# Substitutions in a minibinder against a WYL domain-containing protein

The surface covered by this 78-residue minibinder comprised several β-strands and the adjoining loops and short helical segments of a WYL domain-containing protein from Microbacteriaceae. It offered exposed backbone for hydrogen bonding and a mixture of nonpolar and charged side chains.

Target sequence: MAGQSAADLPALPRRVEPHGVVLRGGRWYLLAWDLDRHDWRVFRLDRVHPRSPGGAPFARRPLPGPDAAAVVAARAKGSADADRWPCEGAVDLELPPREVAPWVADGLLEARGEHRSRLTIGSWSWAGVLAAALRFDAPFTVVGPPELRAAAEVAAARLRGGSA

Starting binder: MKRYRLIIEFPSGFKLTFRSRSGTLNANTRVLDLDDDNSVLILTVTDDDDTKSPPDFHESEGDVHKAGNATIRIREEE

Modelled complex:
Amino acid sequence: MAGQSAADLPALPRRVEPHGVVLRGGRWYLLAWDLDRHDWRVFRLDRVHPRSPGGAPFARRPLPGPDAAAVVAARAKGSADADRWPCEGAVDLELPPREVAPWVADGLLEARGEHRSRLTIGSWSWAGVLAAALRFDAPFTVVGPPELRAAAEVAAARLRGGSA
Amino acid sequence: MKRYRLIIEFPSGFKLTFRSRSGTLNANTRVLDLDDDNSVLILTVTDDDDTKSPPDFHESEGDVHKAGNATIRIREEE
Repeated sequence: MAGQSAADLPALPRRVEPHGVVLRGGRWYLLAWDLDRHDWRVFRLDRVHPRSPGGAPFARRPLPGPDAAAVVAARAKGSADADRWPCEGAVDLELPPREVAPWVADGLLEARGEHRSRLTIGSWSWAGVLAAALRFDAPFTVVGPPELRAAAEVAAARLRGGSA
Repeated sequence: MKRYRLIIEFPSGFKLTFRSRSGTLNANTRVLDLDDDNSVLILTVTDDDDTKSPPDFHESEGDVHKAGNATIRIREEE
């Protein structure tokens, strides 16, 4: 076994019983019972690598919450509300909805005319909301909430070298 | 009560198929509670502490979703 940092080592395989698949806050999650740790786990699906074909069948367990979405929300950490991102805001983009829609898996996209779109974005931080808007590389204005507007001012100052 | 088949294809060629017992699918929500008779899965997880990455995305044509390099398709059964 090569001597590298723990971050470079392959993760140990886990045997899990899949119970739910949930899109929340722009991410797909797998809710599963971990047979080796005897606990529920929420995995980001973009980080999951299946290692074997299907194993033994299993009987579904009672969830530790009212439904898969609620369990995922509670275990995603950092959310004060189990059903949503801790930071959620809206921007008006100078792009037609057809150019925005392919990049929105979760959230609200509203047409604001032929060449403008209103996009509601969630993230763990207000900077994350702004980053998502910036990726479109198009003019936008912040609709709200006031916290997002304040964060936009801070971000602009940082980009200009605000400590100077 | 509608049932769905969930198909996830990974870049390795590995393919997971799940059946749901219930689901809510609308413009803002994709939630599938999986049915009995699914199989134990062996998986590994890439260790990543950046939770502020851009959202996964949806290709409206064909109703295909992407999670990283994996593709996700949901088909209503019967």

Nothing here was measured: the structures and their effects on binding were computed, and are presumably reasonable estimates. Each candidate was made from, and compared with, the current lead, initially the starting binder. Residues belong to the binder unless identified as the target's.

## L34M/N38E/I72Q

L34M/N38E/I72Q was predicted to bind much more weakly. Met34 and Glu38 preserved their predecessors' contacts. Ile72 had lain against target Trp28 and Leu45, whereas Gln72 hydrogen-bonded to the tryptophan and left the leucine as the pose shifted. A polar amide probably suited this nonpolar patch poorly.

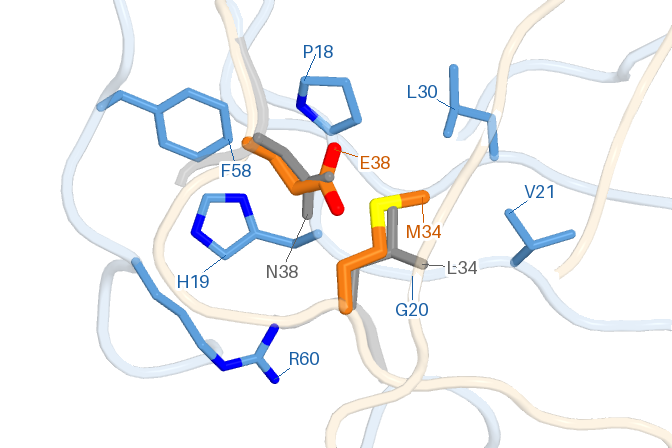
L34M and N38E near target His19, Phe58 and Arg60, with old side chains gray, new ones orange and target residues blue. The close-ups each come from a single predicted structure, whose polar contacts are dashed; the text goes by what most predictions agree on, which may be fewer bonds.

## S39D/L41Q

With S39D/L41Q, the binder was expected to bind more weakly. Asp39 lost the serine's contacts with target Gly54 and Gly55. Leu41 had touched target Val16 and Pro18, but in the shifted pose Gln41 lay along the target's Gly54–Ala56 loop. Either loss could have contributed.

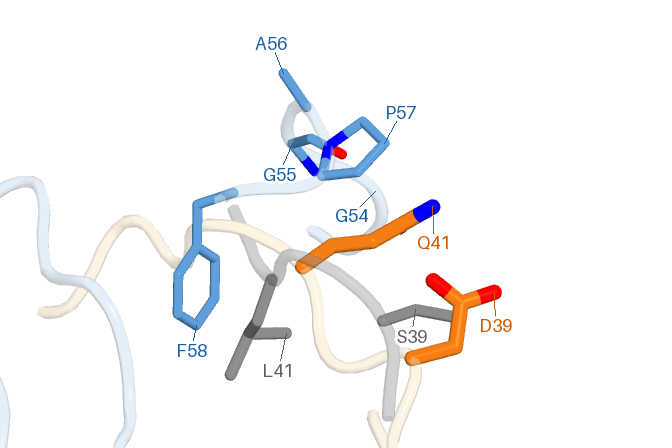
L41Q and S39D near target Gly54–Phe58, with the old binder superposed on the new pose.

## L32I/V40I

L32I/V40I left predicted binding about the same and was not retained. Ile32 kept the backbone hydrogen bond to target Val21, and Ile40 still met target Leu35 and Phe58. An added contact with target Ala56 accompanied the loss of a backbone bond at binder Asn38.

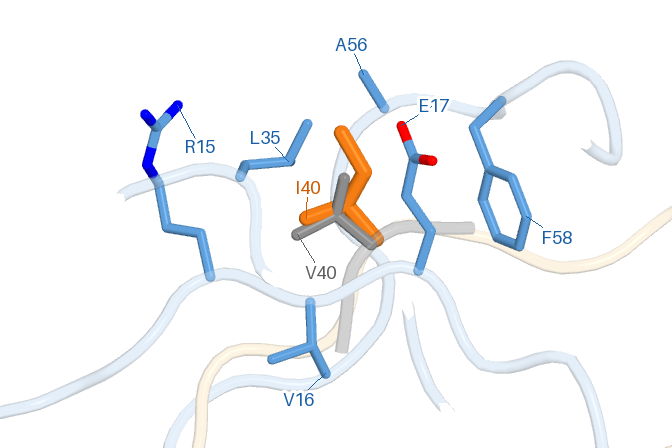
V40I beside target Leu35, Ala56 and Phe58.

## S53Q/D56L

S53Q/D56L was predicted to bind about as tightly as the current lead, which stayed in place. Position 53 exchanged a hydrogen bond to target Arg27 for contact with target Trp124. Leu56 gave up bonds to target Gly26 and Trp28 but removed a negative charge near target Asp46, effects that may have cancelled.

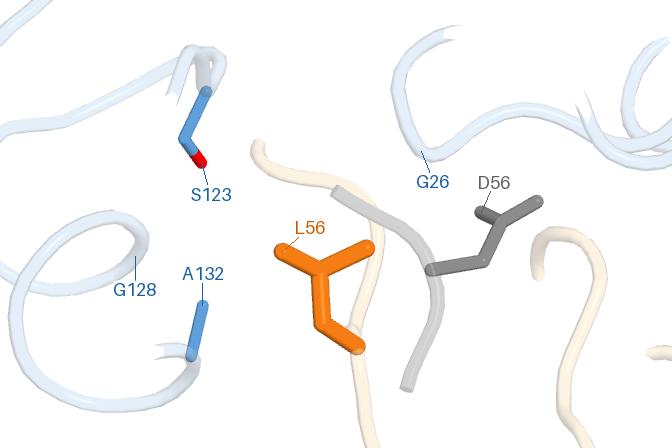
D56L near target Gly26, Ser123, Gly128 and Ala132, with the old binder superposed.

## L32F/V40A/K52S

L32F/V40A/K52S was predicted to bind more tightly and became the current lead. Leu32 had supplied only a backbone bond to target Val21; Phe32 kept it and added side-chain contact with target Val21 and Trp28. Ala40 retained its backbone bonds but no longer reached target Leu35 or Phe58, and position 52 remained peripheral. The aromatic ring was the likeliest source of the gain, although it was not introduced alone.

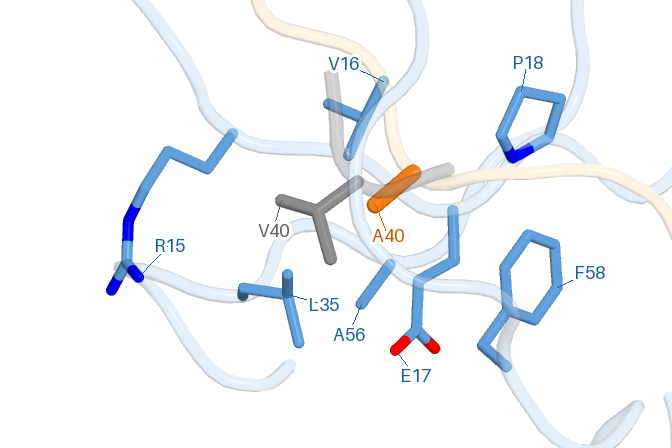
V40A beside target Val16, Leu35 and Phe58.

## L41D/T51S/D56I

The L41D/T51S/D56I candidate was expected to bind more weakly. As the pose shifted, position 41 moved from target Val16 and Pro18 to target Gly55 and Ala56. Ile56 lost the backbone bond to target Gly26, and Ser51 made no lasting contact. Apparently too little replaced the surrendered interactions.

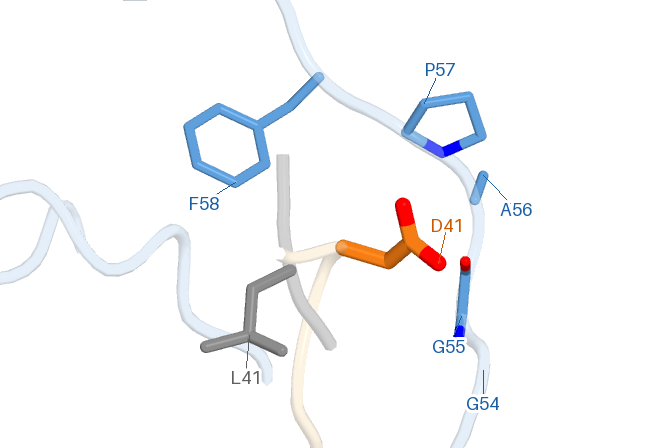
L41D near target Gly55 and Ala56, with the old binder superposed.

## L41D/D47I

L41D/D47I was predicted to bind more tightly, and both substitutions joined the current lead. Asp41 again moved to target Gly55 and Ala56, while Ile47 reached target Phe43 and Val48, where Asp47 had lacked a stable partner.

This binder segment had slipped by two residues: Leu43 took over the backbone bond to target Val16, Val45 took that to target Arg14, and Ile42 settled against target Leu35 and Phe58. Because L41D had also appeared in the preceding candidate, the gain plausibly depended on a nonpolar residue 47 supporting the new register.

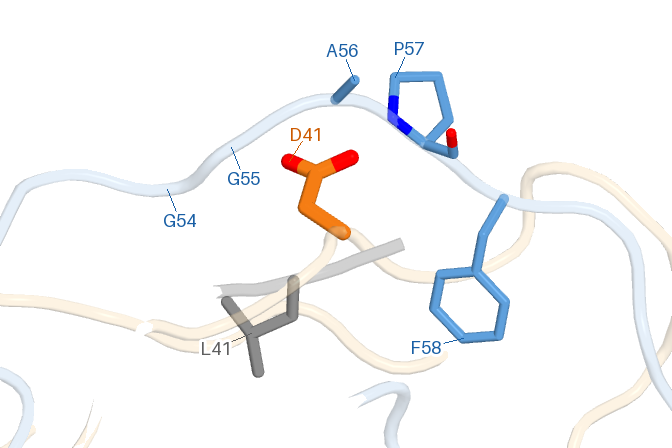
L41D along target Gly54–Phe58, with the old binder superposed.

## V45F/T51S

With V45F/T51S, the binder was modelled to bind far more weakly. Val45 had fitted among target Val16, Val48 and His49. Phe45 left the histidine and reached target Arg14 and Phe43, while binder Ile47 lost target Val48, suggesting crowding. Position 51 only grazed the target before and after.

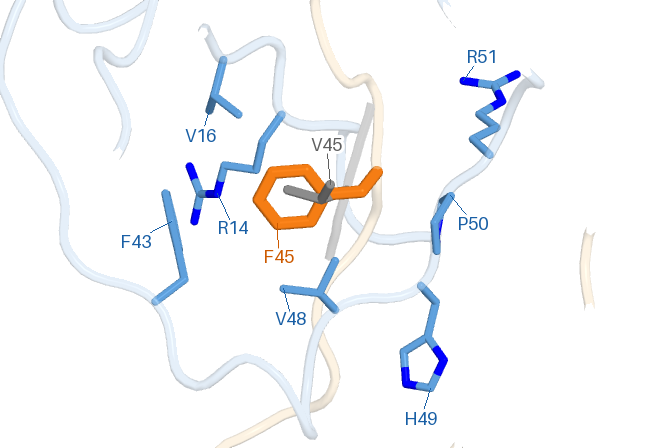
V45F among target Val16, Phe43 and Val48.

## V45F/P55R/D56I

V45F/P55R/D56I was likewise predicted to bind much more weakly. Phe45 made the same exchange of contacts, and binder Asp37 lost its hold on target Ala59 and Arg60. Positions 55 and 56 scarcely engaged the target in either form, so the shared phenylalanine was the probable cause.

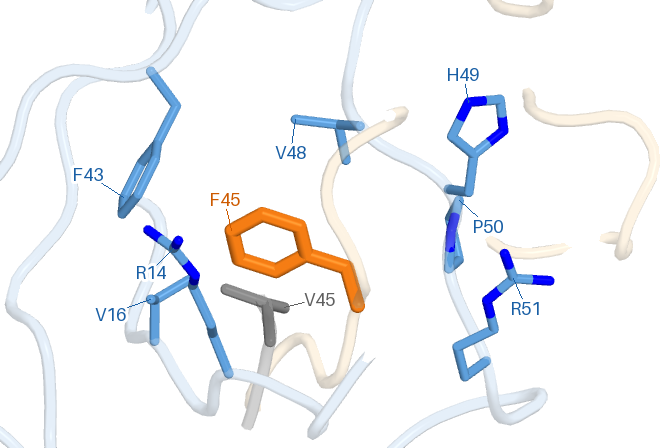
V45F beside target Arg14, Val16 and Phe43.

## D33L/I47D/P55D

D33L/I47D/P55D yielded a candidate expected to bind far more weakly. Asp47 formed a salt bridge with target Arg41 but lost the isoleucine's contact with target Val48. Leu33 touched target Leu63 and Ala68 but could not reproduce the aspartate's hydrogen bond to the latter. Position 55 stayed unengaged. The salt bridge apparently did not repay the losses.

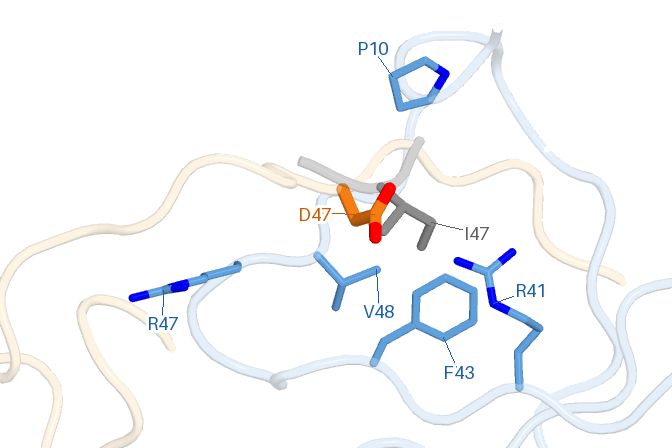
I47D near target Arg41, Phe43 and Val48, with the old binder superposed.

## F32A/L34K/I42V

F32A/L34K/I42V was predicted to bind much more weakly. Ala32 retained its backbone bond but lacked the ring's contacts with target Val21 and Trp28. Lys34 lost a backbone bond to target Arg60, and Val42 one to target Gly55. The result was consistent with a role for Phe32, without isolating it.

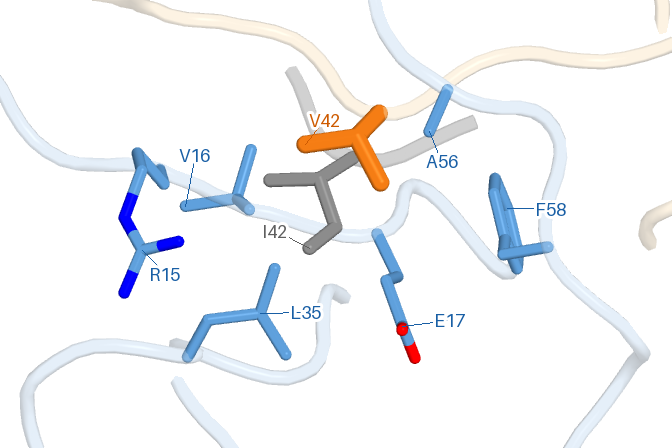
I42V beside target Leu35, Ala56 and Phe58.

## S52M/F57L/K66R

The S52M/F57L/K66R candidate was modelled to bind more weakly. Phe57 had rested against target Gly26, which the smaller leucine only brushed. Position 52 remained unengaged and position 66 marginal beside target Trp28. Beyond the lost ring contact, the interface offered little explanation.

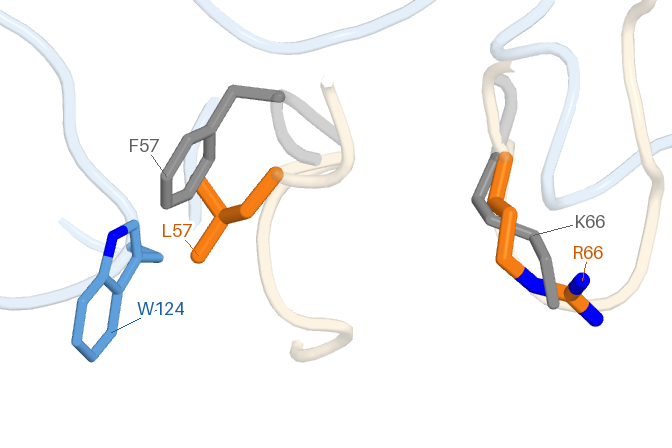
F57L and K66R with target Trp124 and the old binder superposed.

## V45F/T46V

V45F/T46V was predicted to bind far more weakly. Phe45 kept all the valine's partners and added target Arg14 and Phe43, while Val46 lost the threonine's contact with target Pro13. Every candidate carrying Phe45 had fared badly, suggesting that its bulk outweighed its wider reach.

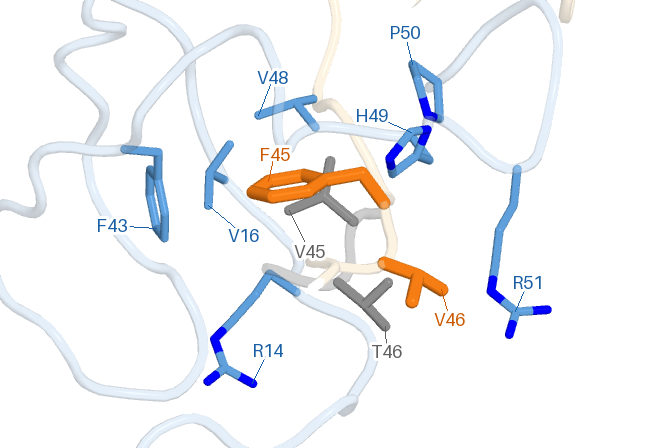
V45F and T46V near target Val48, His49 and Arg51.

## F18T/V31A

With F18T/V31A, the binder was expected to bind much more weakly. Phe18 had covered target Pro18 through Val21, whereas Thr18 made no lasting contact. Ala31 still touched target Ala68 and Ala69, so removal of the broad aromatic surface was the likelier cause.

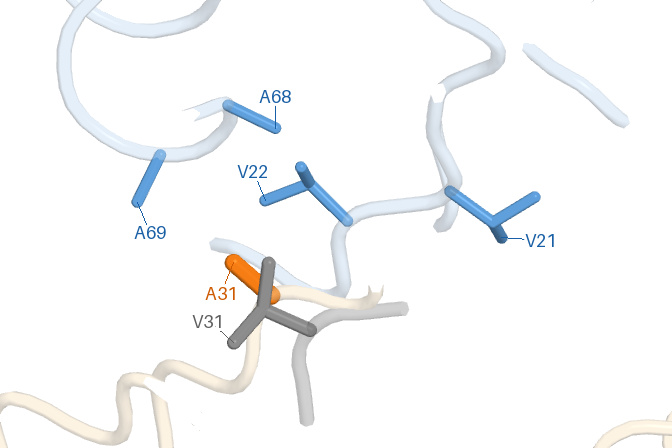
V31A beside target Val22, Ala68 and Ala69.

## L43Y/T46S/D48Y

L43Y/T46S/D48Y was predicted to bind far more weakly. Position 43 left target Val16 and Pro18 for the target's Gly55–Pro57 loop. The backbone bond of residue 46 moved from target His49 to Arg51, and that of residue 48 from target Arg47 to His49. The strand had slipped again, perhaps because it could not accommodate the tyrosines in place.

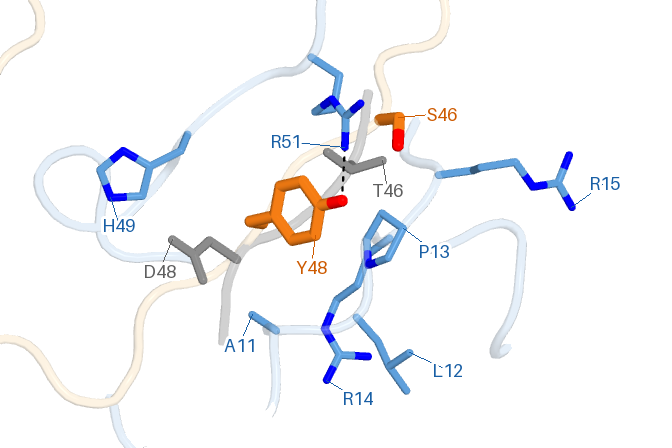
T46S and D48Y near target Ala11, His49 and Arg51, with the old binder superposed.

## V31A/D37F/F57P

V31A/D37F/F57P gave a binder modelled to bind more weakly. Phe37 lost the aspartate's contact with target Ala59 and hydrogen bond to target Arg60, and Pro57 no longer met target Gly26. Ala31 exchanged target Ala68 for Val22. The cost may have been shared among these sites.

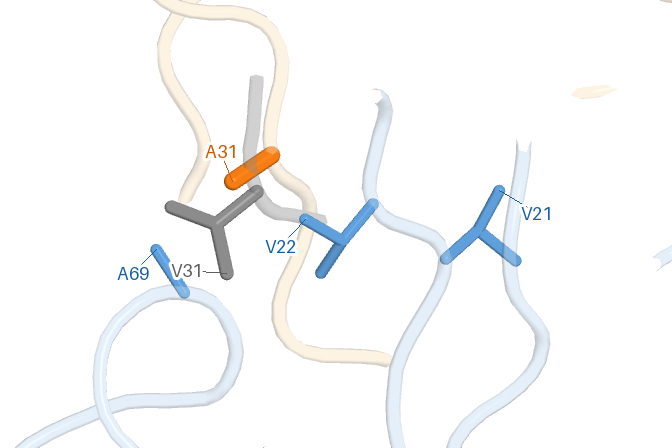
V31A near target Val21, Val22 and Ala69, with the old binder superposed.

## N28D/I42Y/T51H

N28D/I42Y/T51H was expected to bind much more weakly. In a shifted pose, Tyr42 stayed with target Phe58 but lost the isoleucine's contact with target Leu35 and backbone bonds to target Gly55 and Ala56. Tyrosine may have been too large for this site. Positions 28 and 51 made only glancing contacts in either form.

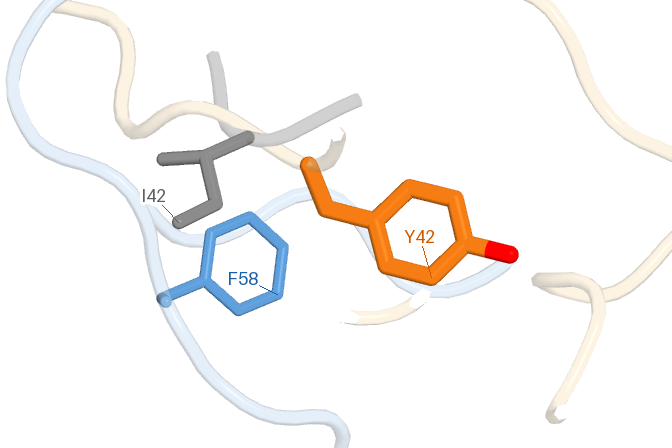
I42Y beside target Phe58, with the old binder superposed.

## F18H/T29S/D33E

F18H/T29S/D33E was predicted to bind far more weakly. The pose shifted, and His18 only brushed target Pro18, abandoning the stretch that phenylalanine had covered. Glu33 kept the bond to target Ala68 and added a salt bridge to target Arg60, while position 29 stayed marginal. As with threonine, a more polar residue 18 seemed a poor replacement.

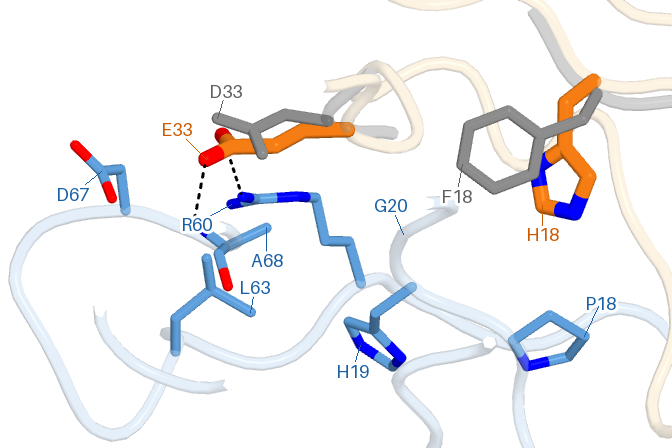
D33E and F18H near target Pro18, Arg60 and Ala68, with the old binder superposed.

## The resulting binder and the target's preferences

The best design carried L32F/V40A/L41D/D47I/K52S. It was predicted to bind more tightly than the starting binder, with a confidently modelled interface.

Final binder: MKRYRLIIEFPSGFKLTFRSRSGTLNANTRVFDLDDDNSADILTVTIDDDTSSPPDFHESEGDVHKAGNATIRIREEE

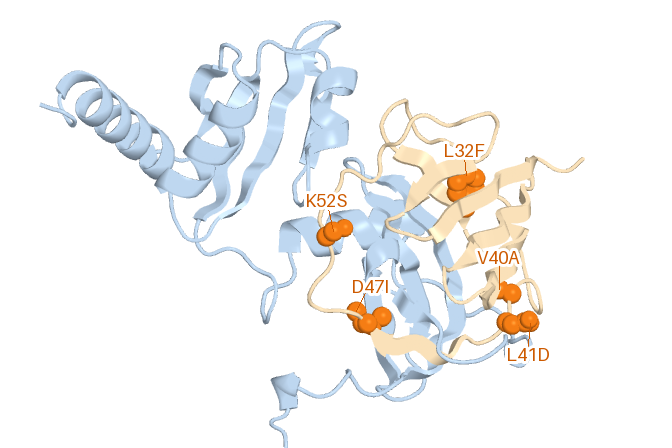
The final complex, with the target pale blue, the binder pale orange and side chains differing from the start as orange spheres.

The predictions favored a binder that paired its backbone with the target's strands through residues 30–34 and 43–48, supported by nonpolar side chains of suitable size. Phenylalanine was preferred at 18, over target Pro18–Val21, and at 32, against target Val21 and Trp28. Aliphatic residues were favored elsewhere: Ile42 by target Leu35 and Phe58, Leu43 and Val45 around target Val16, Ile47 against target Phe43 and Val48, and Ile72 against target Trp28 and Leu45. Asp33 and Asp37 added hydrogen bonds to the target's backbone.

The predictions disfavored aromatic bulk at 42, 43 and 45, polar residues at 18, 47 and 72, and truncation of residue 32, and new salt bridges did not rescue candidates that lost nonpolar contacts. Because substitutions were always made in combination, each positional preference remained an inference.